Researcher: The target is a Lactobacillus type II toxin-antitoxin system mRNA interferase toxin of the RelE/StbE family.

Target sequence: MRIKFTPLYKKSLKKLKKKHYNLQLLDECVTAIVTRDKKLLKKHKAHKLTNYYELHIQNDWLLEYTFDKNTGELILILIDTGNHDDLKRKKY

Starting minibinder: SVEKFLNMFRELIELAEKGGDLEVIMVAFHNTALFILVSQDTEEADDLKEEIERMFDDFKDANPGGKMDPKESKDFLEKVLDKIEKLLNQ

In silico complex, binder last:
Amino acid sequence: MRIKFTPLYKKSLKKLKKKHYNLQLLDECVTAIVTRDKKLLKKHKAHKLTNYYELHIQNDWLLEYTFDKNTGELILILIDTGNHDDLKRKKY
Amino acid sequence: SVEKFLNMFRELIELAEKGGDLEVIMVAFHNTALFILVSQDTEEADDLKEEIERMFDDFKDANPGGKMDPKESKDFLEKVLDKIEKLLNQ
Repeated sequence: MRIKFTPLYKKSLKKLKKKHYNLQLLDECVTAIVTRDKKLLKKHKAHKLTNYYELHIQNDWLLEYTFDKNTGELILILIDTGNHDDLKRKKY
Repeated sequence: SVEKFLNMFRELIELAEKGGDLEVIMVAFHNTALFILVSQDTEEADDLKEEIERMFDDFKDANPGGKMDPKESKDFLEKVLDKIEKLLNQ
């Protein structure tokens, strides 16, 4: 499995770094996605929406992701991360 | 702090040596590297970010079918870490 990052995810990650968000929590959630850890994914309320997946890293910290199976390799795409207002504003 | 992130990288390399899941370790290492580099806000960090993305792609292309050797994976991750440390110590 490869991981890819959208420009939006990179921009949002820089914002979260300036706000001193705990990267270790983000890494734990990404690891749970890659290993398909059902217990951790349930704890973090991972769920499928129409076009992507979403989970809660913390109460008001979301991670949006999807999978692309191109050329027979599974690619994890990290789409965006942030609070509800940040994610809603950028999409609309 | 920088030292906390360098320790995270070293822990991932140690897990690779101990027979940890190399696909997970590659993803975690790459994501952590991105996190550090986006905070540097310099042209050099942007260039390194793109170079690292190419290095990961090249490594995966050289290991088709997801078969990664632990020693080669460790050596690869150490090369990535050396580049990151060099940037952060400027």

Modeller: The structures and binding outcomes here are all predictions, with no measurements behind them.

Researcher: Does N31->I + K60->V reduce the binder's predicted affinity for the target?

Modeller: No, it leaves it about as is, so the starting design remains the parent. In binder helix 2, N31 rests on target F5 and hydrogen-bonds to target D27, which isoleucine only grazes. Valine at 60, in helix 3, keeps the contact with target R2. The binder shifts, trading contacts around the target's N terminus, which may offset the lost bond.

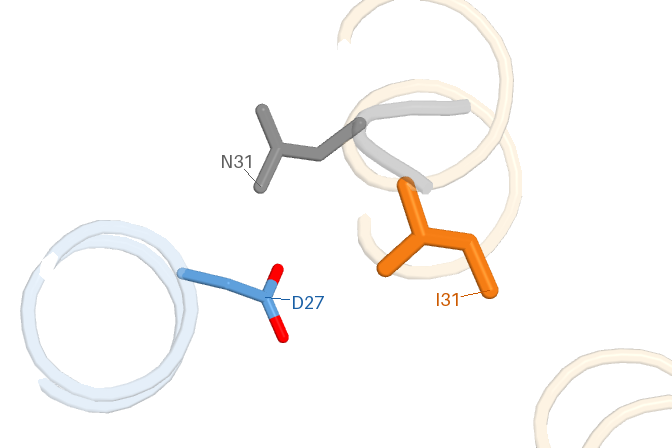
N31->I near target D27, with the old binder laid onto the new pose, the old side chain gray, the new one orange and target residues blue. Only one of the repeated predictions is pictured each time, with dashes for its possible hydrogen bonds; only those that persist from model to model count as bonds in the text.

Researcher: Does L34->I + S39->E improve predicted binding, or is it a liability?

Modeller: It's a liability. In the parent's helix 2, L34 nestles among target F5, Y9, K10 and L13, and S39 touches target K17. The mutant cannot be placed reliably, so its contacts offer no explanation, and either substitution could be responsible.

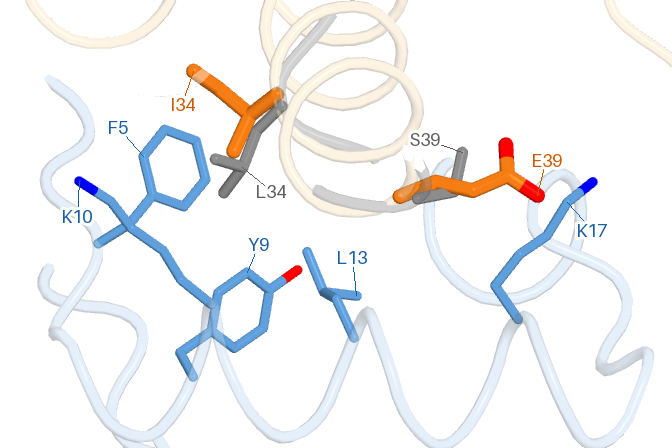
L34->I + S39->E with target F5, Y9, K10, L13 and K17.

Researcher: Does the H30->F mutant hold on to the target more tightly?

Modeller: Seemingly not; its modelled grip loosens, and no dependable pose emerges. Binder H30, in helix 2, lies against target I3 and F5. Those neighbours are hydrophobic, but histidine's smaller size or polarity may fit this spot better than a phenyl ring.

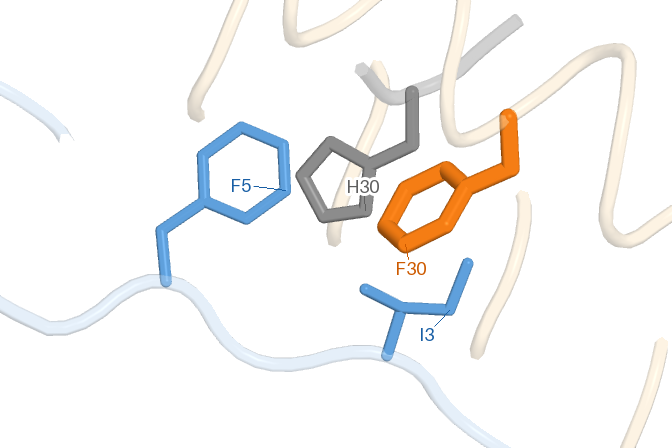
H30->F with target I3 and F5.

Researcher: What's the binding outcome of V38->M + D61->W?

Modeller: A large predicted reduction, with the binder's placement uncertain. Binder V38 in helix 2 sits against target L13 and K14, while binder D61 in helix 3 forms a salt bridge with target R2. Methionine may crowd the first site, and tryptophan cannot supply the charge at the second.

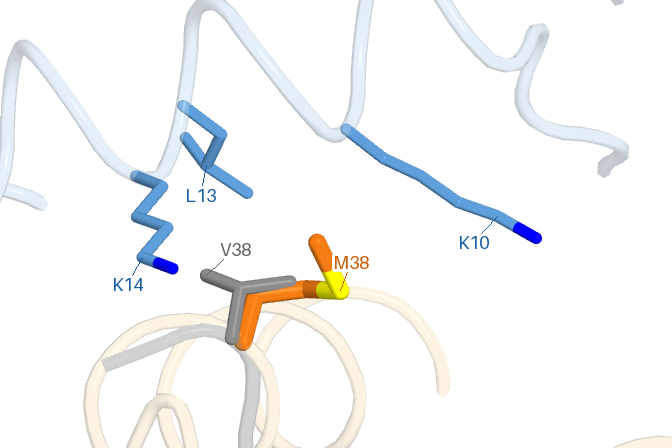
V38->M laid onto the parent's pose, with target K10, L13 and K14.

Researcher: Does M8->K reduce the binder's predicted affinity?

Modeller: No, it raises it greatly, and this mutant becomes the parent. In helix 1, methionine only brushes target D27, whereas lysine forms a salt bridge with it. The gain probably comes from giving that carboxylate an oppositely charged partner on a long, flexible side chain.

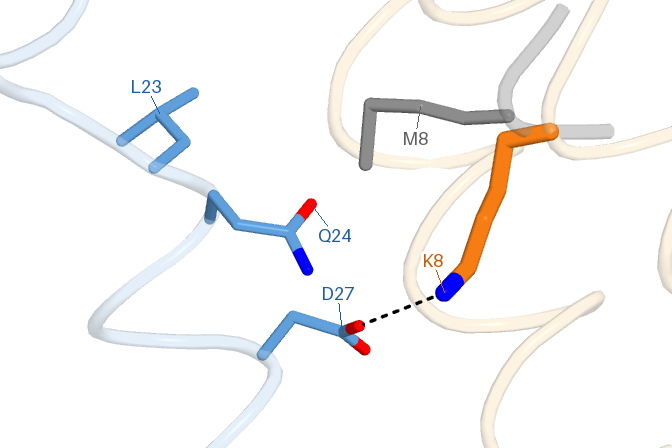
M8->K with target L23, Q24 and D27.

Researcher: Does L34->V + F35->D improve binding, or is it a liability?

Modeller: It's predicted to be a severe liability, leaving no trustworthy pose. Binder L34 and F35 together cover a largely hydrophobic patch that includes target F5, Y9, L13, L23 and L26. Valine has less reach, and aspartate would put a charge on that patch, close to target D27. Either could do harm.

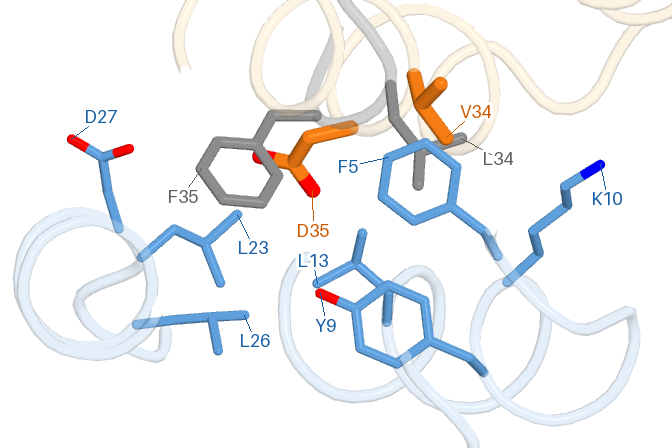
L34->V + F35->D laid onto the parent's pose, with target F5, Y9, L13, L23, L26 and D27.

Researcher: Does the S39->Q + E53->Q mutant hold on more tightly?

Modeller: Seemingly not; its computed grip loosens. Glutamine at 39 still touches target K17 but lacks serine's hydrogen bond to it. Glutamine at 53, in helix 3, gives up a salt bridge with target K4. Binder F35 also loses contacts with target K17 and L23, and a new bridge from binder E50 to target K10 apparently doesn't compensate.

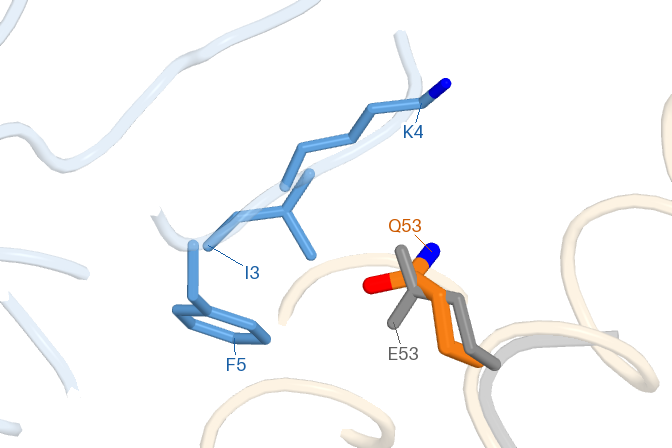
E53->Q with target I3, K4 and F5.

Researcher: What's the binding outcome of E23->L + V38->E?

Modeller: A large reduction in predicted binding, without a settled pose. Binder E23, in helix 2, hydrogen-bonds to the backbone of target M1, which leucine's side chain cannot do. Glutamate at 38 would be near target K14, but also against target L13, where burying a charge could be costly.

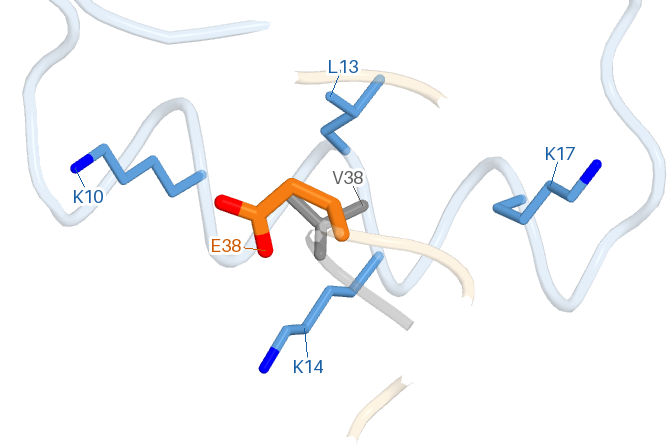
V38->E with target K10, L13, K14 and K17.

Researcher: Does N31->Q + V38->D reduce the expected affinity?

Modeller: Yes, it reduces it sharply, and the docking becomes uncertain. In this parent, N31 only skims target residues such as D27 and V30, while V38 leans on target L13 and K14. A charge at 38 is again a suspect, and aspartate also favors helices poorly, but the longer amide at 31 may contribute.

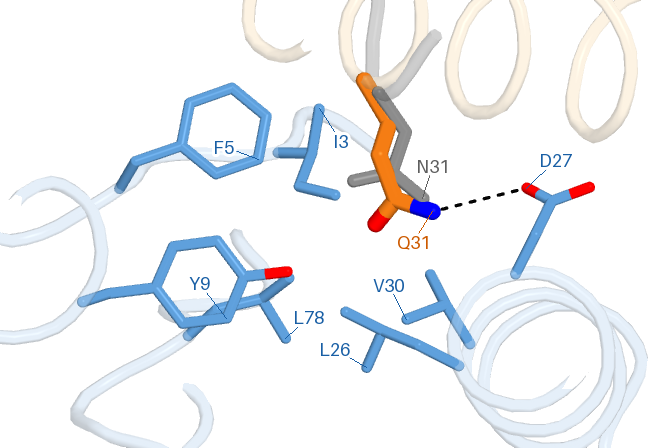
N31->Q with target F5, Y9, D27, V30 and L78.

Researcher: Does F35->M + V38->T improve binding, or is it a liability?

Modeller: It improves predicted binding greatly, and both substitutions join the parent. Methionine keeps the contacts with target L13, L26 and D27, and threonine, similar to valine in shape, keeps those with target L13 and K14. A few contacts go, including binder S39's hydrogen bond to target K17, but helix 1 engages further: binder S1 and K4 reach target Q24, and binder F5 meets target L23. Removing the ring may let that helix settle closer, though neither substitution can take sole credit.

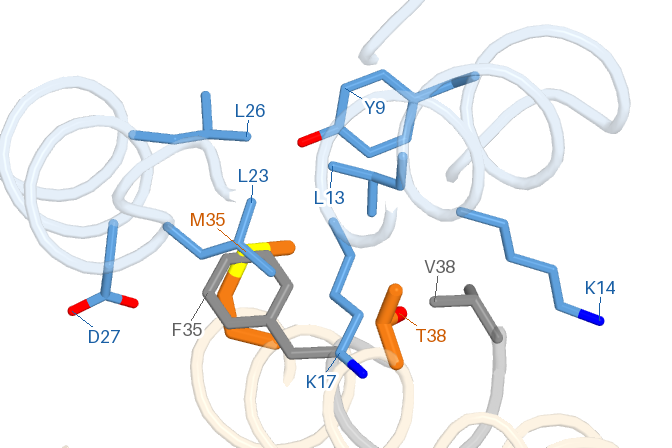
F35->M + V38->T with target L13, K14, K17, L23, L26 and D27.

Researcher: Does the F29->A + M35->L mutant hold on more tightly?

Modeller: Seemingly yes; its predicted grip is firmer, and it becomes the parent. Binder position 29, in helix 2, has no lasting target contact before or after. Leucine at 35 touches target L13, L23 and D27. Binder D41 gains a salt bridge with target K18, while binder S1 and T32 lose hydrogen bonds. Leucine plausibly suits the target's aliphatic patch, but alanine could help indirectly.

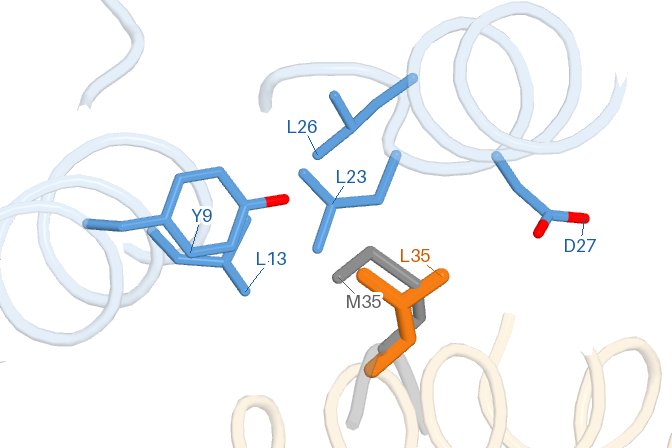
M35->L with target Y9, L13, L23, L26 and D27.

Researcher: What's the binding outcome of L35->F + K60->Y?

Modeller: A large computed reduction. Phenylalanine meets target L26 instead of L23. Tyrosine stays against target R2 but loses lysine's salt bridge with target E73. Binder E53's bridge to target K4 and binder N31's contact with target I3 also disappear. Bulk at 35 and lost charge pairing are both plausible causes.

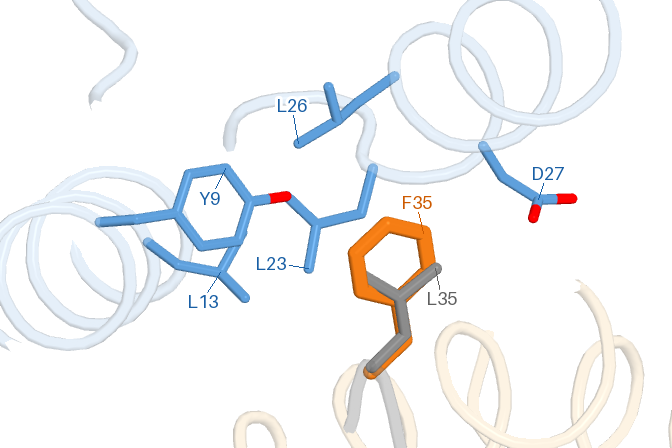
L35->F with target Y9, L13, L23, L26 and D27.

Researcher: Does E23->D reduce the predicted affinity?

Modeller: No, it leaves it essentially as is, and the parent keeps E23. Aspartate rests on target M1 and preserves the hydrogen bond to its backbone, so either length of acid appears to serve.

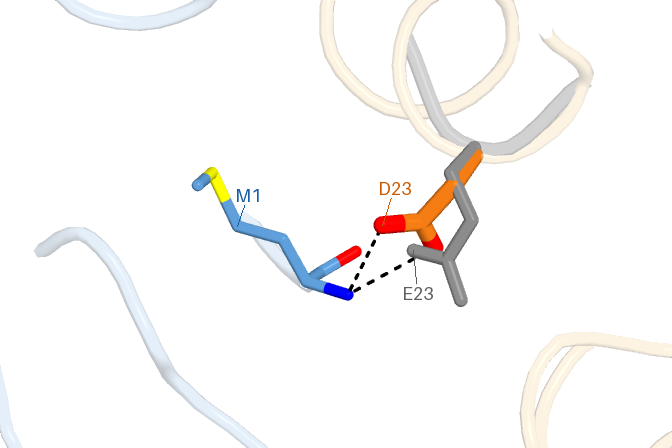
E23->D with target M1.

Researcher: Does N31->R + D46->G improve binding, or is it a liability?

Modeller: It's a major liability in the predictions. The parent's N31 fits against target I3 and V30 and hydrogen-bonds to target D27. The mutant docks differently, with arginine pairing with target E64 and D80, perhaps because it is too large for the original site. Glycine removes binder D46's salt bridge with target K14 and may also destabilize helix 3.

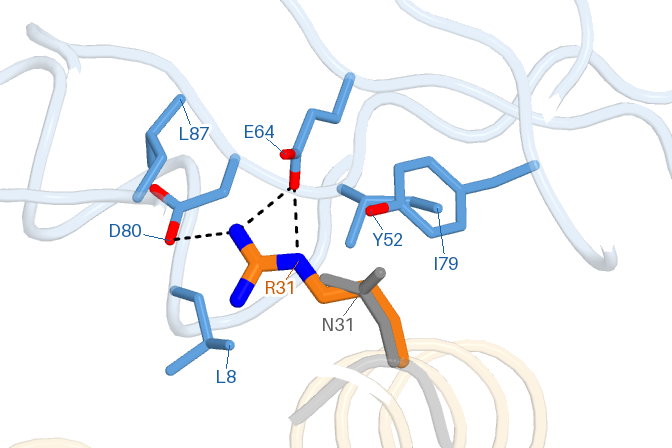
N31->R with target Y52, E64, I79 and D80, the old binder laid onto the new pose.

Researcher: Does the L34->E mutant hold on more tightly?

Modeller: Seemingly not; its modelled grip stays similar, and the parent keeps leucine. Glutamate still touches target F5 but loses target Y9 and L13. Meanwhile, target K14 gains a salt bridge with binder D41 and no longer sits close to the like-charged binder K49. Better electrostatics may balance the lost packing.

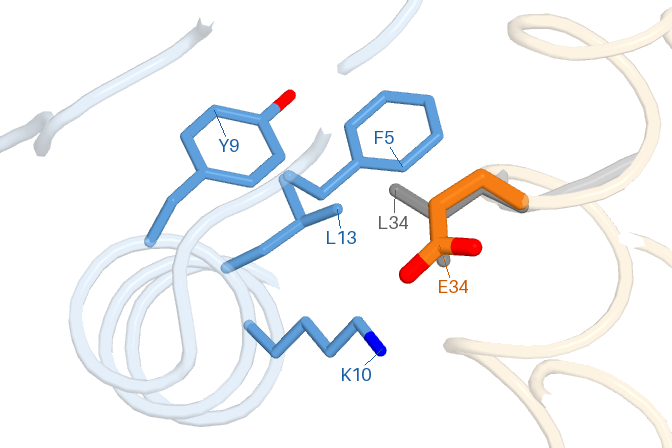
L34->E with target F5, Y9, K10 and L13.

Researcher: What's the binding outcome of K8->Q + K79->E?

Modeller: No meaningful shift is predicted, so the parent stands. Binder K8 forms a salt bridge with target D27 and a hydrogen bond with target T31; glutamine replaces these with a hydrogen bond to that aspartate. Position 79, in helix 4, makes no persistent target contact either way. A neutral donor at 8 may therefore suffice in this parent.

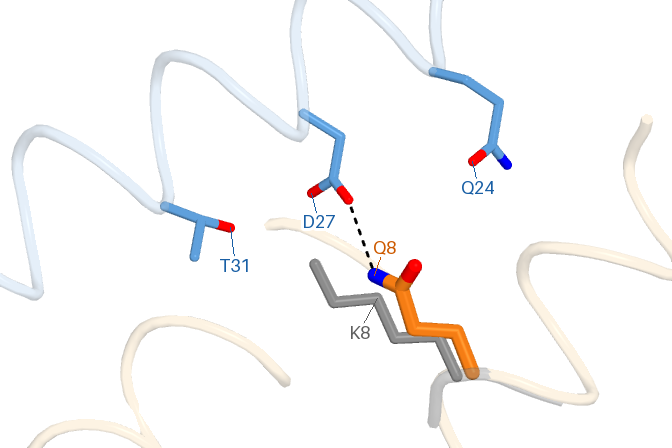
K8->Q with target Q24, D27 and T31.

Researcher: Does F5->W + D46->G reduce the binder's expected affinity?

Modeller: Yes, it reduces it. Binder F5 in helix 1 lies across target L23, Q24 and D27, while tryptophan keeps only the leucine contact, and binder K8 stops packing against target D27. Glycine at 46 forfeits the bridge to target K14, although binder D41 picks one up. An oversized ring, a more flexible helix 3 or both could explain the loss.

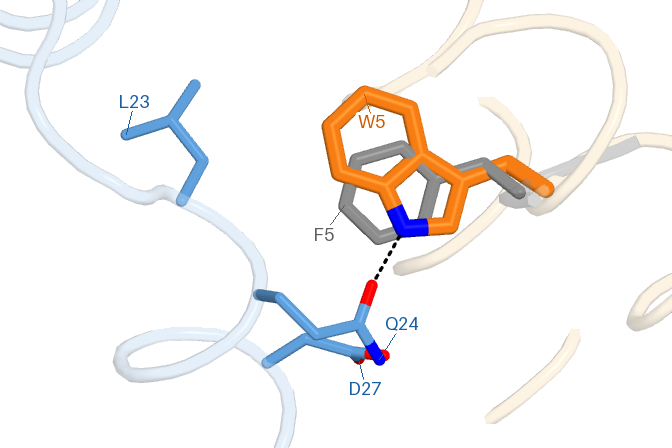
Binder F5->W with target L23, Q24 and D27.

Researcher: Does E53->Q alone improve binding, or is it a liability?

Modeller: Neither; it's predicted to be neutral and isn't carried forward. Glutamine exchanges salt bridges with target K4 and K10 for a hydrogen bond to the backbone of target I3, which binder N31 no longer packs against. This hints that S39->Q contributed to the earlier paired loss, though the parent has changed since.

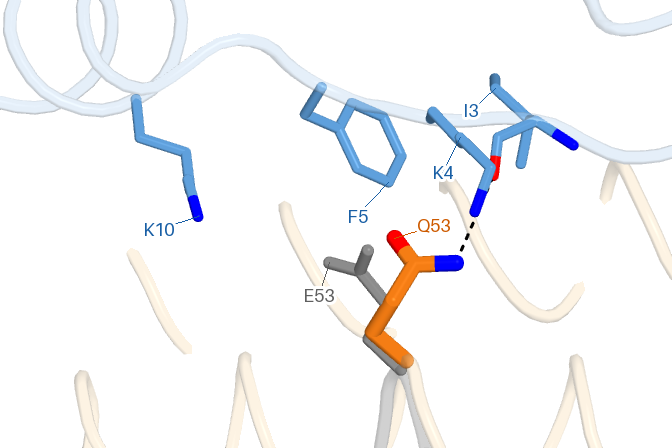
E53->Q with target I3, K4, F5 and K10.

Researcher: Which design comes out best overall?

Modeller: The one carrying M8->K + F29->A + F35->L + V38->T, which is predicted to bind far better than the start and has a confidently modelled interface.

Final sequence: SVEKFLNKFRELIELAEKGGDLEVIMVAAHNTALLILTSQDTEEADDLKEEIERMFDDFKDANPGGKMDPKESKDFLEKVLDKIEKLLNQ

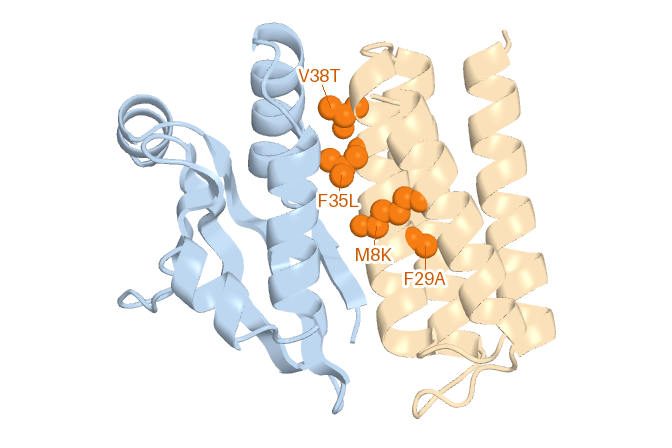
The final complex, with the target pale blue, the binder pale orange and side chains that differ from the start as orange spheres.

Researcher: What does this target want from a binder?

Modeller: The predictions favor modestly sized side chains along helix 2, against the target's hydrophobic patch. Binder V27, H30 and N31 gather around target I3, while binder L34, L35 and T38 surround target L13. The better designs have leucine or methionine at 35 and threonine at 38, although these arrive in paired substitutions. Position 34 tolerates glutamate despite its hydrophobic neighbours.

Around that core, they favor complementary polar groups. The clearest single gain is lysine at binder position 8, facing target D27, where glutamine may also serve. Beside it, binder F5 covers target L23. Either acid at binder position 23 reaches the backbone of target M1. Binder D41, D46, E50, E53, D57 and D61 pair with the target's lysines and R2, though the charge at 53 appears dispensable, and binder K60 pairs with target E73.

The predictions argue against phenylalanine at binder position 30. With less certainty, because each comes with another substitution, they also disfavor phenylalanine or aspartate at 35, methionine or an acid at 38, glutamate or glutamine at 39, arginine at 31, tryptophan at 5, glycine at 46, and aromatics replacing the charges at 60 and 61.